Side-chain swaps in a nanobody against the bacterial outer membrane lipoprotein Blc

Blc, the target: MKVILMILAAVMSTSCATTEFSKTVDYVDINRFMKKWYVIAGRLTFMESGAYNAVEVYTWNNQEDRIDIDFTLIKDSFEGKKKSIPQKGWIENTQTNAHWKVSPFWPLKFNYLVIDLAEDYSWTVIGVPGQEWIWIMSADWKMNDETLNMIIKRVSEMGYSVENIKRVPQQW

Starting nanobody, the binder (numbered sequentially, not by an antibody scheme): QVQLVESGGGLVQAEGSLRLSCLVSGDTNGILEMGWYRQAPGKQREFVARILPLRITEYADSVRGRFTISKDNSKKTLYLQMGSLQPEDTAVYYCRLGGNGEYWGQGTQVTVSS

Structure prediction before any mutation:
């Protein structure tokens, strides 16, 4: 019994098993995208757990040629404490504007992918290459179940994981 | 408050050149476009050129190839380099910022004589 041979097979299997997601929309008009987005549903990060009224506001920073991101939420109920998670974004692929590097603080950066976007910019879906997180966001804080289910189906058909997507409560 | 101060206008002969400057003071966060408009006597104000995020530029057809817009963030200045000027370019030129607000400068006169 030679462990060396099994180790080589395992290494080759793990290299072939990469599932990094890389698809994005073909183009994002930054002028139209720099606005308030209500987070309707998602598989959110630990820092975003218990989110109520989660909102992302994207503001163009002309001085630094970047995106300033203000992510706010109310913790654990609509009467909870407000939490703000400011971040900075830089457009990585200027052909599409759909792949950003996003940083909550130096030197941490992660990939931000616009994986789906309504033609009228009424909703969008944000993902990451590892597929750990997803944000389904809308210009309107109300989205009916039919529309949400259609969006989830589109995302699933692209090969992005849709497991454990939960609504974020919104009341304005 | 955002303030805009134009300079560089004046009298120039046809085929000549001018460079307009717009000094920007105040907080420009949320500004999506920076640009130039012009208004000739008796006419509506018209678009000339603008810079969008990622320094994408757009020009009116009447000035494309003759005018160049640029910005220098370290000097907080928007520029309009105008070449091959014609009498039809005679107007008051206004600097404009647009986005989460709208801001205009006082204007600077450009007069092109034949």
């Amino acid at each position: 019994m030679k462990v060396i041979l099994m180790i080589l097979a395992a290494v080759m299997s793990t290299s072939c098993a990469t599932t990094e997601f890389s698809k994005t929309v073909d183009y994002v008009d930054i002028n139209r995208f720099m606005k308030k987005w209500y987070v309707i549903a998602g598989r959110l990060t630990f820092m975003e757990s218990g989110a109520y009224n989660a909102v992302e506001v994207y503001t163009w920073n002309n001085q630094e040629d970047r995106i300033d991101i203000d992510f706010t939420l109310i913790k654990d109920s609509f009467e909870g404490k407000k939490k703000s998670i400011p971040q900075k974004g830089w457009i990585e692929n200027t052909q599409t504007n759909a792949h950003w590097k996003v940083s909550p603080f130096w030197p941490l950066k992660f990939n931000y992918l616009v994986i789906d976007l309504a033609e009228d910019y009424s909703w969008t879906v944000i993902g990451v290459p590892g597929q750990e997180w997803i944000w389904i966001m809308s210009a309107d804080w109300k989205m009916n179940d039919e529309t949400l289910n259609m969006i989830i189906k589109r995302v699933s058909e692209m090969g992005y994981s849709v497991e454990n997507i939960k609504r974020v409560p919104q009341q304005w | 408050q955002v303030q805009l101060v134009e300079s560089g206008g004046g009298l120039v002969q046809a085929e000549g050149s001018l460079r307009l400057s717009c000094l920007v003071s105040g907080d420009t966060n949320g500004i999506l476009e920076m640009g130039w408009y012009r208004q000739a006597p008796g006419k509506q104000r018209e678009f000339v050129a603008r810079i969008l995020p990622l320094r994408i530029t757009e020009y009116a057809d009447s000035v494309r190839g003759r005018f160049t817009i640029s910005k220098d963030n370290s000097k907080k200045t928007l520029y309009l380099q105008m070449g091959s000027l014609q009498p039809e370019d005679t107007a008051v030129y206004y600097c404009r910022l647009g986005g989460n607000g709208e801001y205009w400068g006082q204007g600077t006169q450009v007069t092109v004589s034949s």

Nothing here was measured: the structures were predicted, and every outcome was inferred from them.

The first variant changed the binder's isoleucine 31 to tryptophan in CDR1 and proline 53 to tyrosine in CDR2, and was expected to hurt binding badly. Ile31 had lain against Blc's Asn62 and hydrogen-bonded to it through its own backbone, while Pro53 had rested on Blc's Ile30 and Trp60. With the aromatic rings in place, no reliable binding pose emerged. The starting design remained the incumbent.

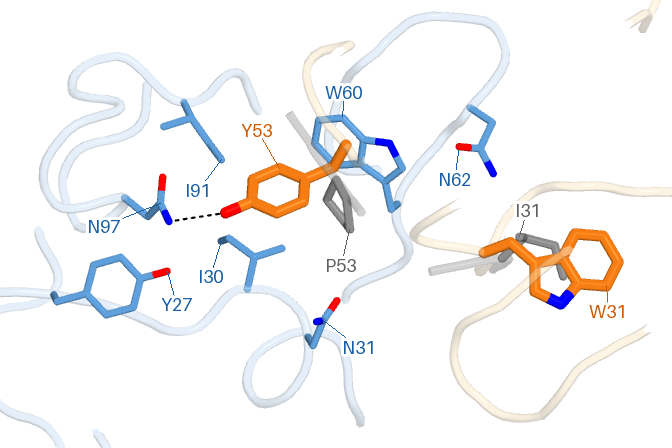
Isoleucine 31 to tryptophan and proline 53 to tyrosine, with old side chains gray, new ones orange and Blc residues, including Ile30, Trp60 and Asn62, blue. Here and below, any dashes link polar atoms that lie close in one sampled model; a bond that most other predictions lack is treated as absent in the text.

In CDR1, asparagine 29 to threonine with glycine 30 to asparagine was expected to hurt severely. Asn29 had only brushed the target, but Gly30 had formed a backbone-to-backbone hydrogen bond with Blc's Trp60. The variant had no dependable pose and was dropped. Glycine permits close approaches and unusual backbone angles, so its loss was a plausible, unproven cause.

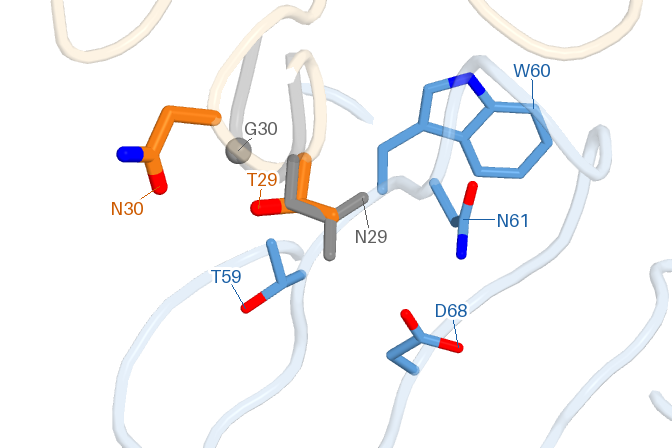
Asparagine 29 to threonine and glycine 30 to asparagine, with Blc's Thr59, Trp60, Asn61 and Asp68.

Swapping glycine 30 to phenylalanine and proline 53 to valine was expected to do great harm. Both original residues had met Blc's Trp60, one by its backbone and the other by its ring, and without them the nanobody could not be placed with confidence. Either swap might have altered the shape of its loop. Neither was kept.

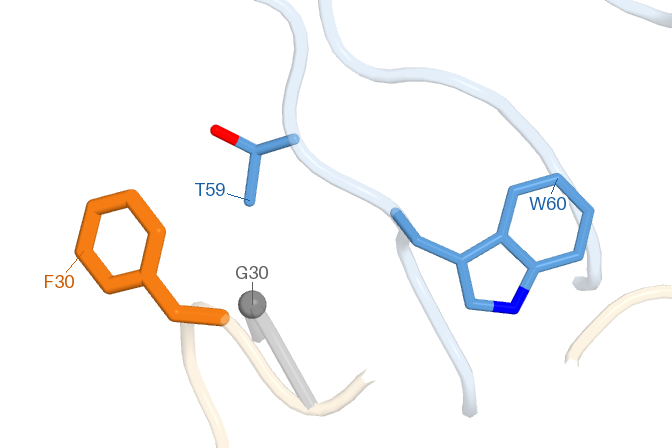
Glycine 30 to phenylalanine, laid onto the earlier design's pose, with Blc's Thr59 and Trp60.

The next variant combined asparagine 29 to leucine, glycine 30 to serine and leucine 54 to glycine, and was expected to hurt considerably. Besides altering CDR1 at its backbone link to Blc's Trp60, it removed the CDR2 side chain that had covered Blc's Trp60 and Ile91. The pose became uncertain, the blame could not be divided, and the incumbent stood.

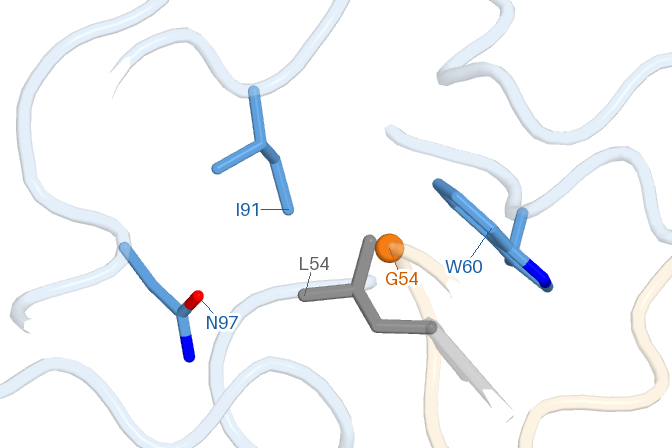
Leucine 54 to glycine, with Blc's Trp60, Ile91 and Asn97.

Leucine 32 to phenylalanine in CDR1, paired with leucine 52 to tyrosine in CDR2, was expected to hurt heavily. Leu32 had nestled against Blc's Asn31 and Met34, and Leu52 had grazed the same asparagine. No convincing complex formed, perhaps because the rigid rings crowded that patch, and the pair was discarded.

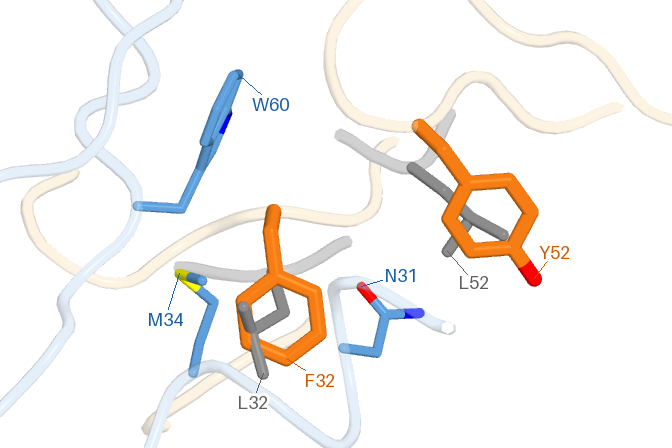
Leucine 32 to phenylalanine and leucine 52 to tyrosine, with Blc's Asn31, Met34 and Trp60.

On its own, leucine 32 to asparagine was expected to hurt. The new side chain touched Blc's Trp60 in place of Asn31 and Met34. The binder's Ile31 lost its backbone bond to Blc's Asn62, although framework Asn73 gained a hydrogen bond to Blc's Asp65. An amide with no hydrogen-bond partner was probably a poor substitute for nonpolar packing, and leucine stayed.

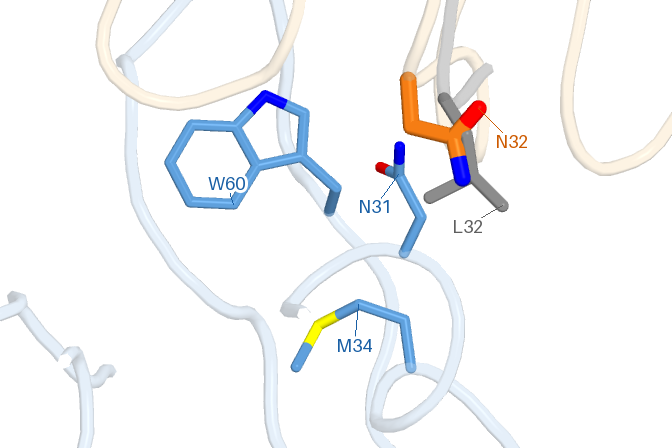
Leucine 32 to asparagine, with Blc's Asn31, Met34 and Trp60.

Changing isoleucine 56 to arginine in CDR2 was expected to help. The isoleucine had made no lasting contact, whereas the arginine reached Tyr27 in a Blc loop, lay against it and formed a hydrogen bond. A long side chain with a polar tip seemed to put an idle position to use. This variant became the incumbent.

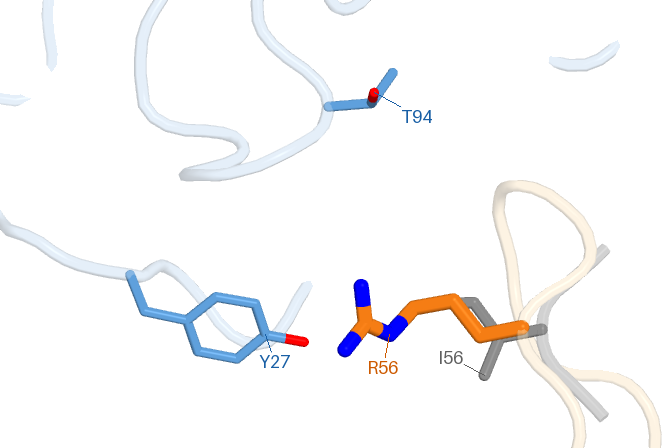
Isoleucine 56 to arginine, with Blc's Tyr27 and Thr94.

Together, leucine 32 to valine, leucine 54 to glutamine and, in CDR3, glycine 101 to threonine were expected to help. Val32 kept the contacts with Blc's Asn31 and Trp60 but gave up Met34. Leu54 had lain on Blc's Trp60, Ile91 and Thr94; Gln54 traded Trp60 for Trp90 and hydrogen-bonded to the backbone of Blc's Asp65 and Ile91, which a leucine side chain cannot do. Position 101 had no stable contact either way. The binder's Arg56 settled against Blc's Thr94, while its Asn73 lost a bond to the backbone of Blc's Asn62. Glutamine offered the likeliest explanation, though it was not isolated, and all three swaps were carried forward.

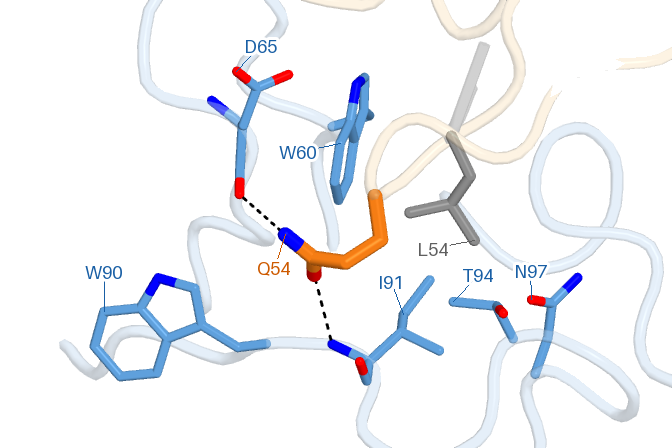
Leucine 54 to glutamine, with Blc's Trp60, Asp65, Trp90, Ile91 and Thr94.

A variant with glycine 30 to alanine, valine 32 to isoleucine and proline 53 to phenylalanine was expected to hurt greatly. All three original residues had contacted Blc's Trp60, and enlarging them together left no trustworthy pose. Crowding around that tryptophan was one possible reason. The incumbent was unchanged.

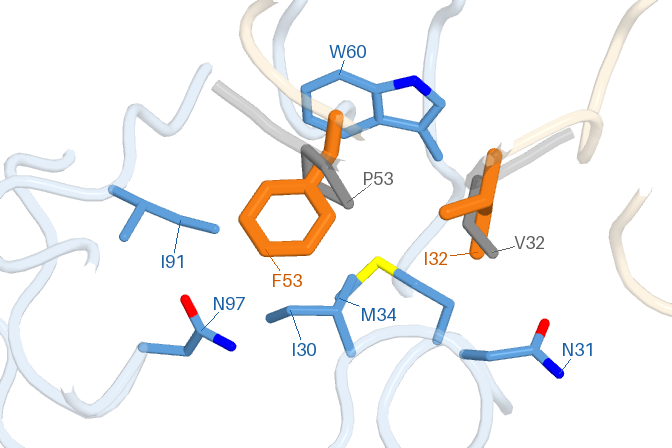
Proline 53 to phenylalanine and valine 32 to isoleucine, with Blc's Ile30, Asn31, Met34 and Trp60.

Asparagine 29 to threonine with valine 32 to threonine was expected to help. Thr29 only skimmed Blc's Thr59 and Trp60, and Thr32, similar in shape to valine, kept the packing on Blc's Asn31 and Trp60. The gain appeared nearby, where the binder's Thr28 now leaned on Blc's Asn62 and hydrogen-bonded to it, suggesting a small adjustment of CDR1. Both swaps entered the incumbent. Threonine at 29 was evidently tolerable here, which cast more suspicion on the glycine swap it had accompanied earlier.

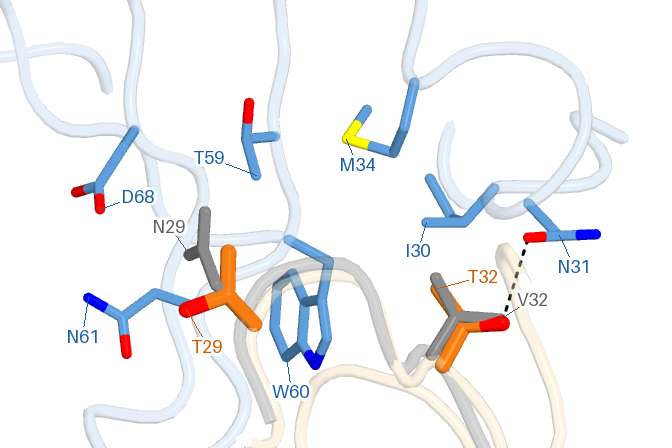
Valine 32 to threonine and asparagine 29 to threonine, with Blc's Asn31, Thr59 and Trp60.

Threonine 32 to serine, made alongside arginine 56 to glutamine, was expected to hurt substantially. Ser32 stayed on Blc's Trp60 but exchanged packing on Blc's Asn31 for a hydrogen bond. Gln56 kept the arginine's bond to the backbone of Blc's Thr94 but no longer lay against that residue. The binder's Thr28 also left Blc's Asn62, and its Gln54 left Blc's Trp90. The smaller side chains apparently gave up useful packing, and the variant was set aside.

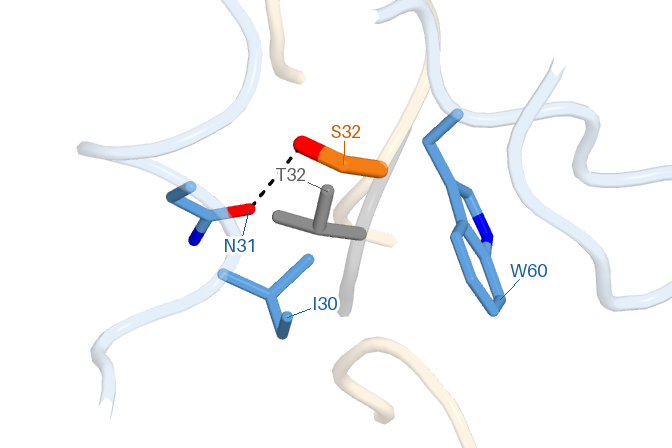
Threonine 32 to serine, with Blc's Ile30, Asn31 and Trp60.

Reverting threonine 32 to leucine, glutamine 54 to leucine and threonine 101 to glycine was expected to hurt sharply. Leu32 regained Blc's Met34, and the binder's Ile31 and Asn73 recovered their bonds to Blc's Asn62. However, Leu54 moved from Blc's Trp90 to Trp60 and could not replace the glutamine's bonds to the target backbone. The binder's Thr28 came off Blc's Asn62, and its Arg56 stopped packing on Blc's Thr94. Gly101 had no lasting contact, and the incumbent held.

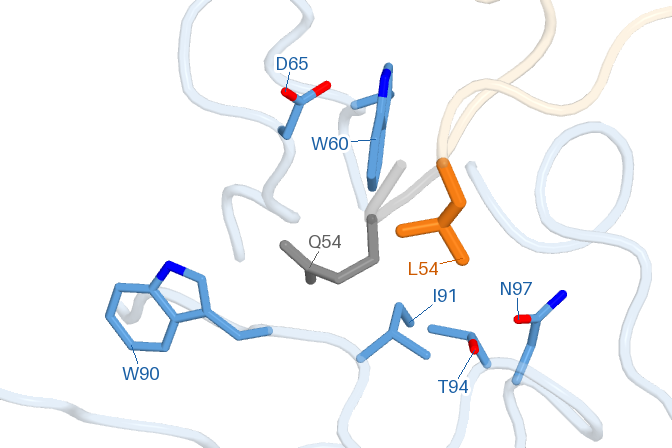
Glutamine 54 to leucine, with Blc's Trp60, Asp65, Trp90, Ile91 and Thr94.

The single CDR2 swap of arginine 55 to phenylalanine was expected to hurt a great deal. Arg55 had formed a salt bridge with Blc's Asp65, and the ring merely sat against that acid without offsetting its charge. The binder's Thr29 gained packing on Blc's Thr59, but its Thr28 and Gln54 lost touch with Blc's Asn62 and Trp90, respectively. The result pointed to the value of a positive charge here, and arginine was retained.

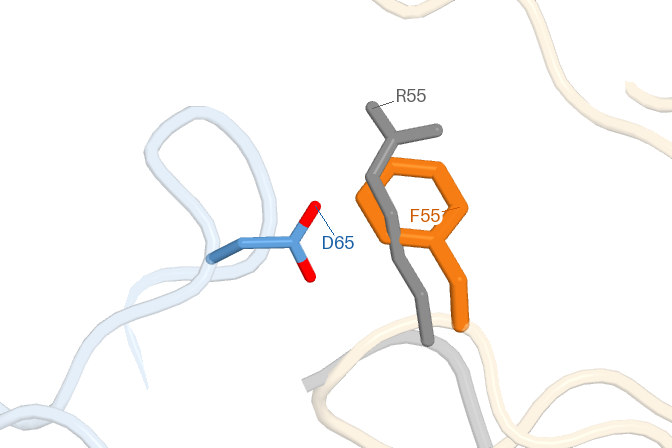
Arginine 55 to phenylalanine, with Blc's Asp65.

Threonine 29 to serine plus glutamine 54 to leucine was expected to hurt markedly. Position 29 stayed at the fringe of the interface, while Leu54 again lacked the bonds to the backbone of Blc's Asp65 and Ile91. The binder's Asn73 regained its bond to Blc's Asn62, but its Thr28 contacts and Arg56 packing disappeared. Since the serine's own contacts were unchanged, losing glutamine seemed the likelier cause. Neither swap was adopted.

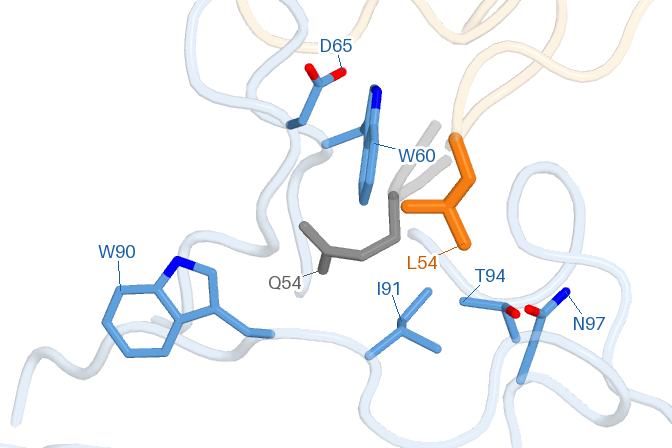
Glutamine 54 to leucine, with Blc's Trp60, Asp65, Trp90 and Ile91.

Combining glycine 30 to leucine, isoleucine 31 to phenylalanine and arginine 56 to lysine was expected to hurt. Leu30 lost the backbone bond to Blc's Trp60, and Phe31 made only glancing contact, as the isoleucine by then did. Lys56 reproduced the arginine's packing and hydrogen bond at Blc's Thr94. The binder's Thr28 left Blc's Asn62, while its Asn73 bonded to that residue's backbone and its CDR3 Asn100 bonded to Blc's Asn31. These gains apparently did not cover the CDR1 losses, so the incumbent remained.

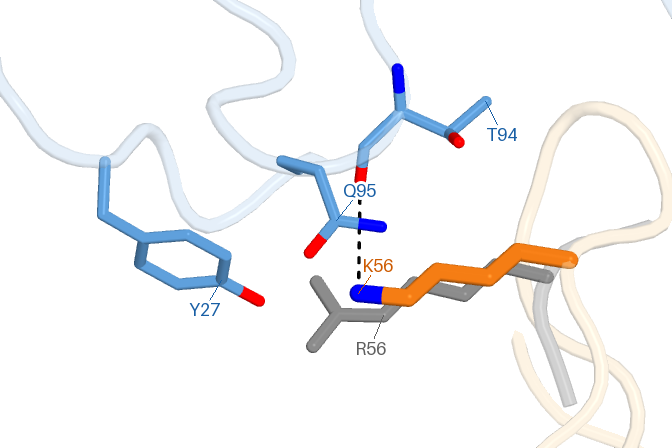
Arginine 56 to lysine, with Blc's Tyr27, Thr94 and Gln95.

Isoleucine 31 to tyrosine with proline 53 to methionine was expected to hurt seriously. Locally little looked amiss: Tyr31 made a backbone bond to Blc's Asn62, and Met53 covered Blc's Ile30 and Trp60 as proline had. Yet the binder's Gln54 lost its bonds to the target backbone, and its Thr28 lost the bond to Blc's Asn62. Proline's rigidity may have been holding the neighbouring glutamine in position. The variant was not kept.

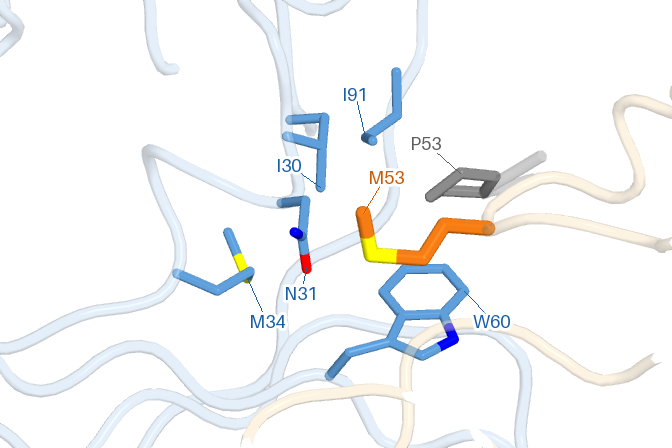
Proline 53 to methionine, with Blc's Ile30, Trp60 and Ile91.

Swapping threonine 29 to isoleucine and, in CDR3, glycine 99 to leucine was expected to do major harm. The nanobody shifted on the target. Ile29 now pressed on Blc's Asn31 and Trp60, while Leu99 lost the glycine's faint contact with that asparagine. In CDR2, Pro53 met Blc's Thr94, Gln54 bonded to Blc's Lys109, and Arg56 formed a salt bridge with Blc's Glu92. These seemed poor compensation for losing CDR1's Thr28 and Gly30 bonds to Blc's Asn62 and Trp60, and the incumbent stood.

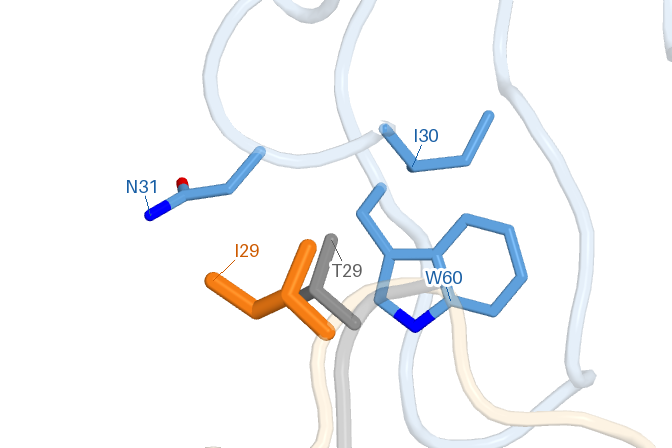
Threonine 29 to isoleucine, with the old binder laid onto the new pose, beside Blc's Ile30, Asn31 and Trp60.

Threonine 32 to isoleucine with glutamine 54 to leucine was expected to hurt badly. Ile32 kept Blc's Asn31 but lost Trp60, and Leu54 lay on Blc's Trp60 and Ile91 without the glutamine's hydrogen bonds. As before, the binder's Asn73 recovered its bond to Blc's Asn62 while its Thr28 contacts and Arg56 packing vanished. Every return to leucine at 54 had fared similarly, whatever accompanied it. The swaps were discarded.

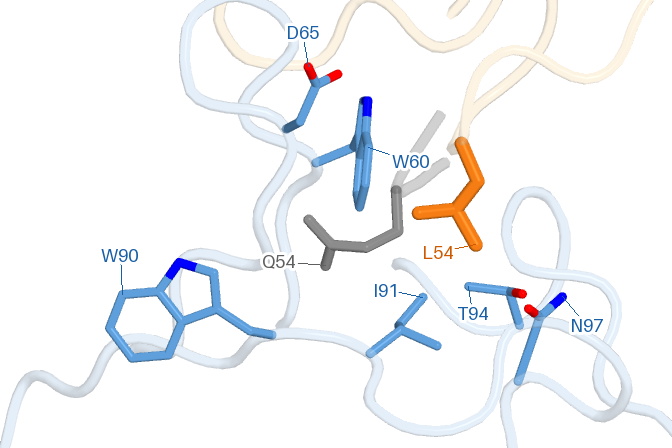
Glutamine 54 to leucine, with Blc's Trp60, Trp90, Ile91 and Thr94.

The best design overall carried Thr29, Thr32, Gln54, Arg56 and Thr101. Its interface was modelled with confidence, and it was predicted to bind far better than the starting nanobody.

Final sequence: QVQLVESGGGLVQAEGSLRLSCLVSGDTTGITEMGWYRQAPGKQREFVARILPQRRTEYADSVRGRFTISKDNSKKTLYLQMGSLQPEDTAVYYCRLGGNTEYWGQGTQVTVSS

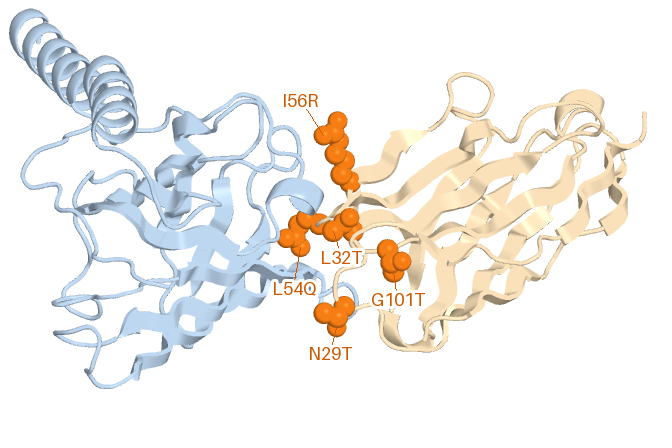
The final complex, with Blc pale blue, the nanobody pale orange and the side chains that differed from the start as orange spheres.

Against Blc, the predictions favored an interface carried by CDR1, CDR2 and the nearby framework. In CDR2 they favored proline at 53 against Blc's Ile30 and Trp60, glutamine at 54 bonding to the backbone of Blc's Asp65 and Ile91, and arginine at 55 paired with Blc's Asp65. Position 56 suited a long basic side chain reaching Blc's Thr94; arginine was kept, and lysine made the same contacts. In CDR1 they favored Thr28 on Blc's Asn62, glycine at 30 bonded to Blc's Trp60, and a compact branched residue such as threonine at 32 against Blc's Asn31 and Trp60. Framework Lys71 and Asn73, never swapped, supplied polar contacts across Blc's Asn62, Gln63 and Asp65. The binder's Thr29 and Thr101 had little or no direct contact.

The predictions disfavored asparagine at 32 and phenylalanine at 55, each tested alone. They also went against every variant that replaced Gly30 or Pro53, put an aromatic ring at 31 or restored leucine at 54, although those swaps always came with others. Overall, they favored a compact fit around Blc's Trp60, flanked by polar side chains that reached its backbone and Asp65, over added hydrophobic bulk.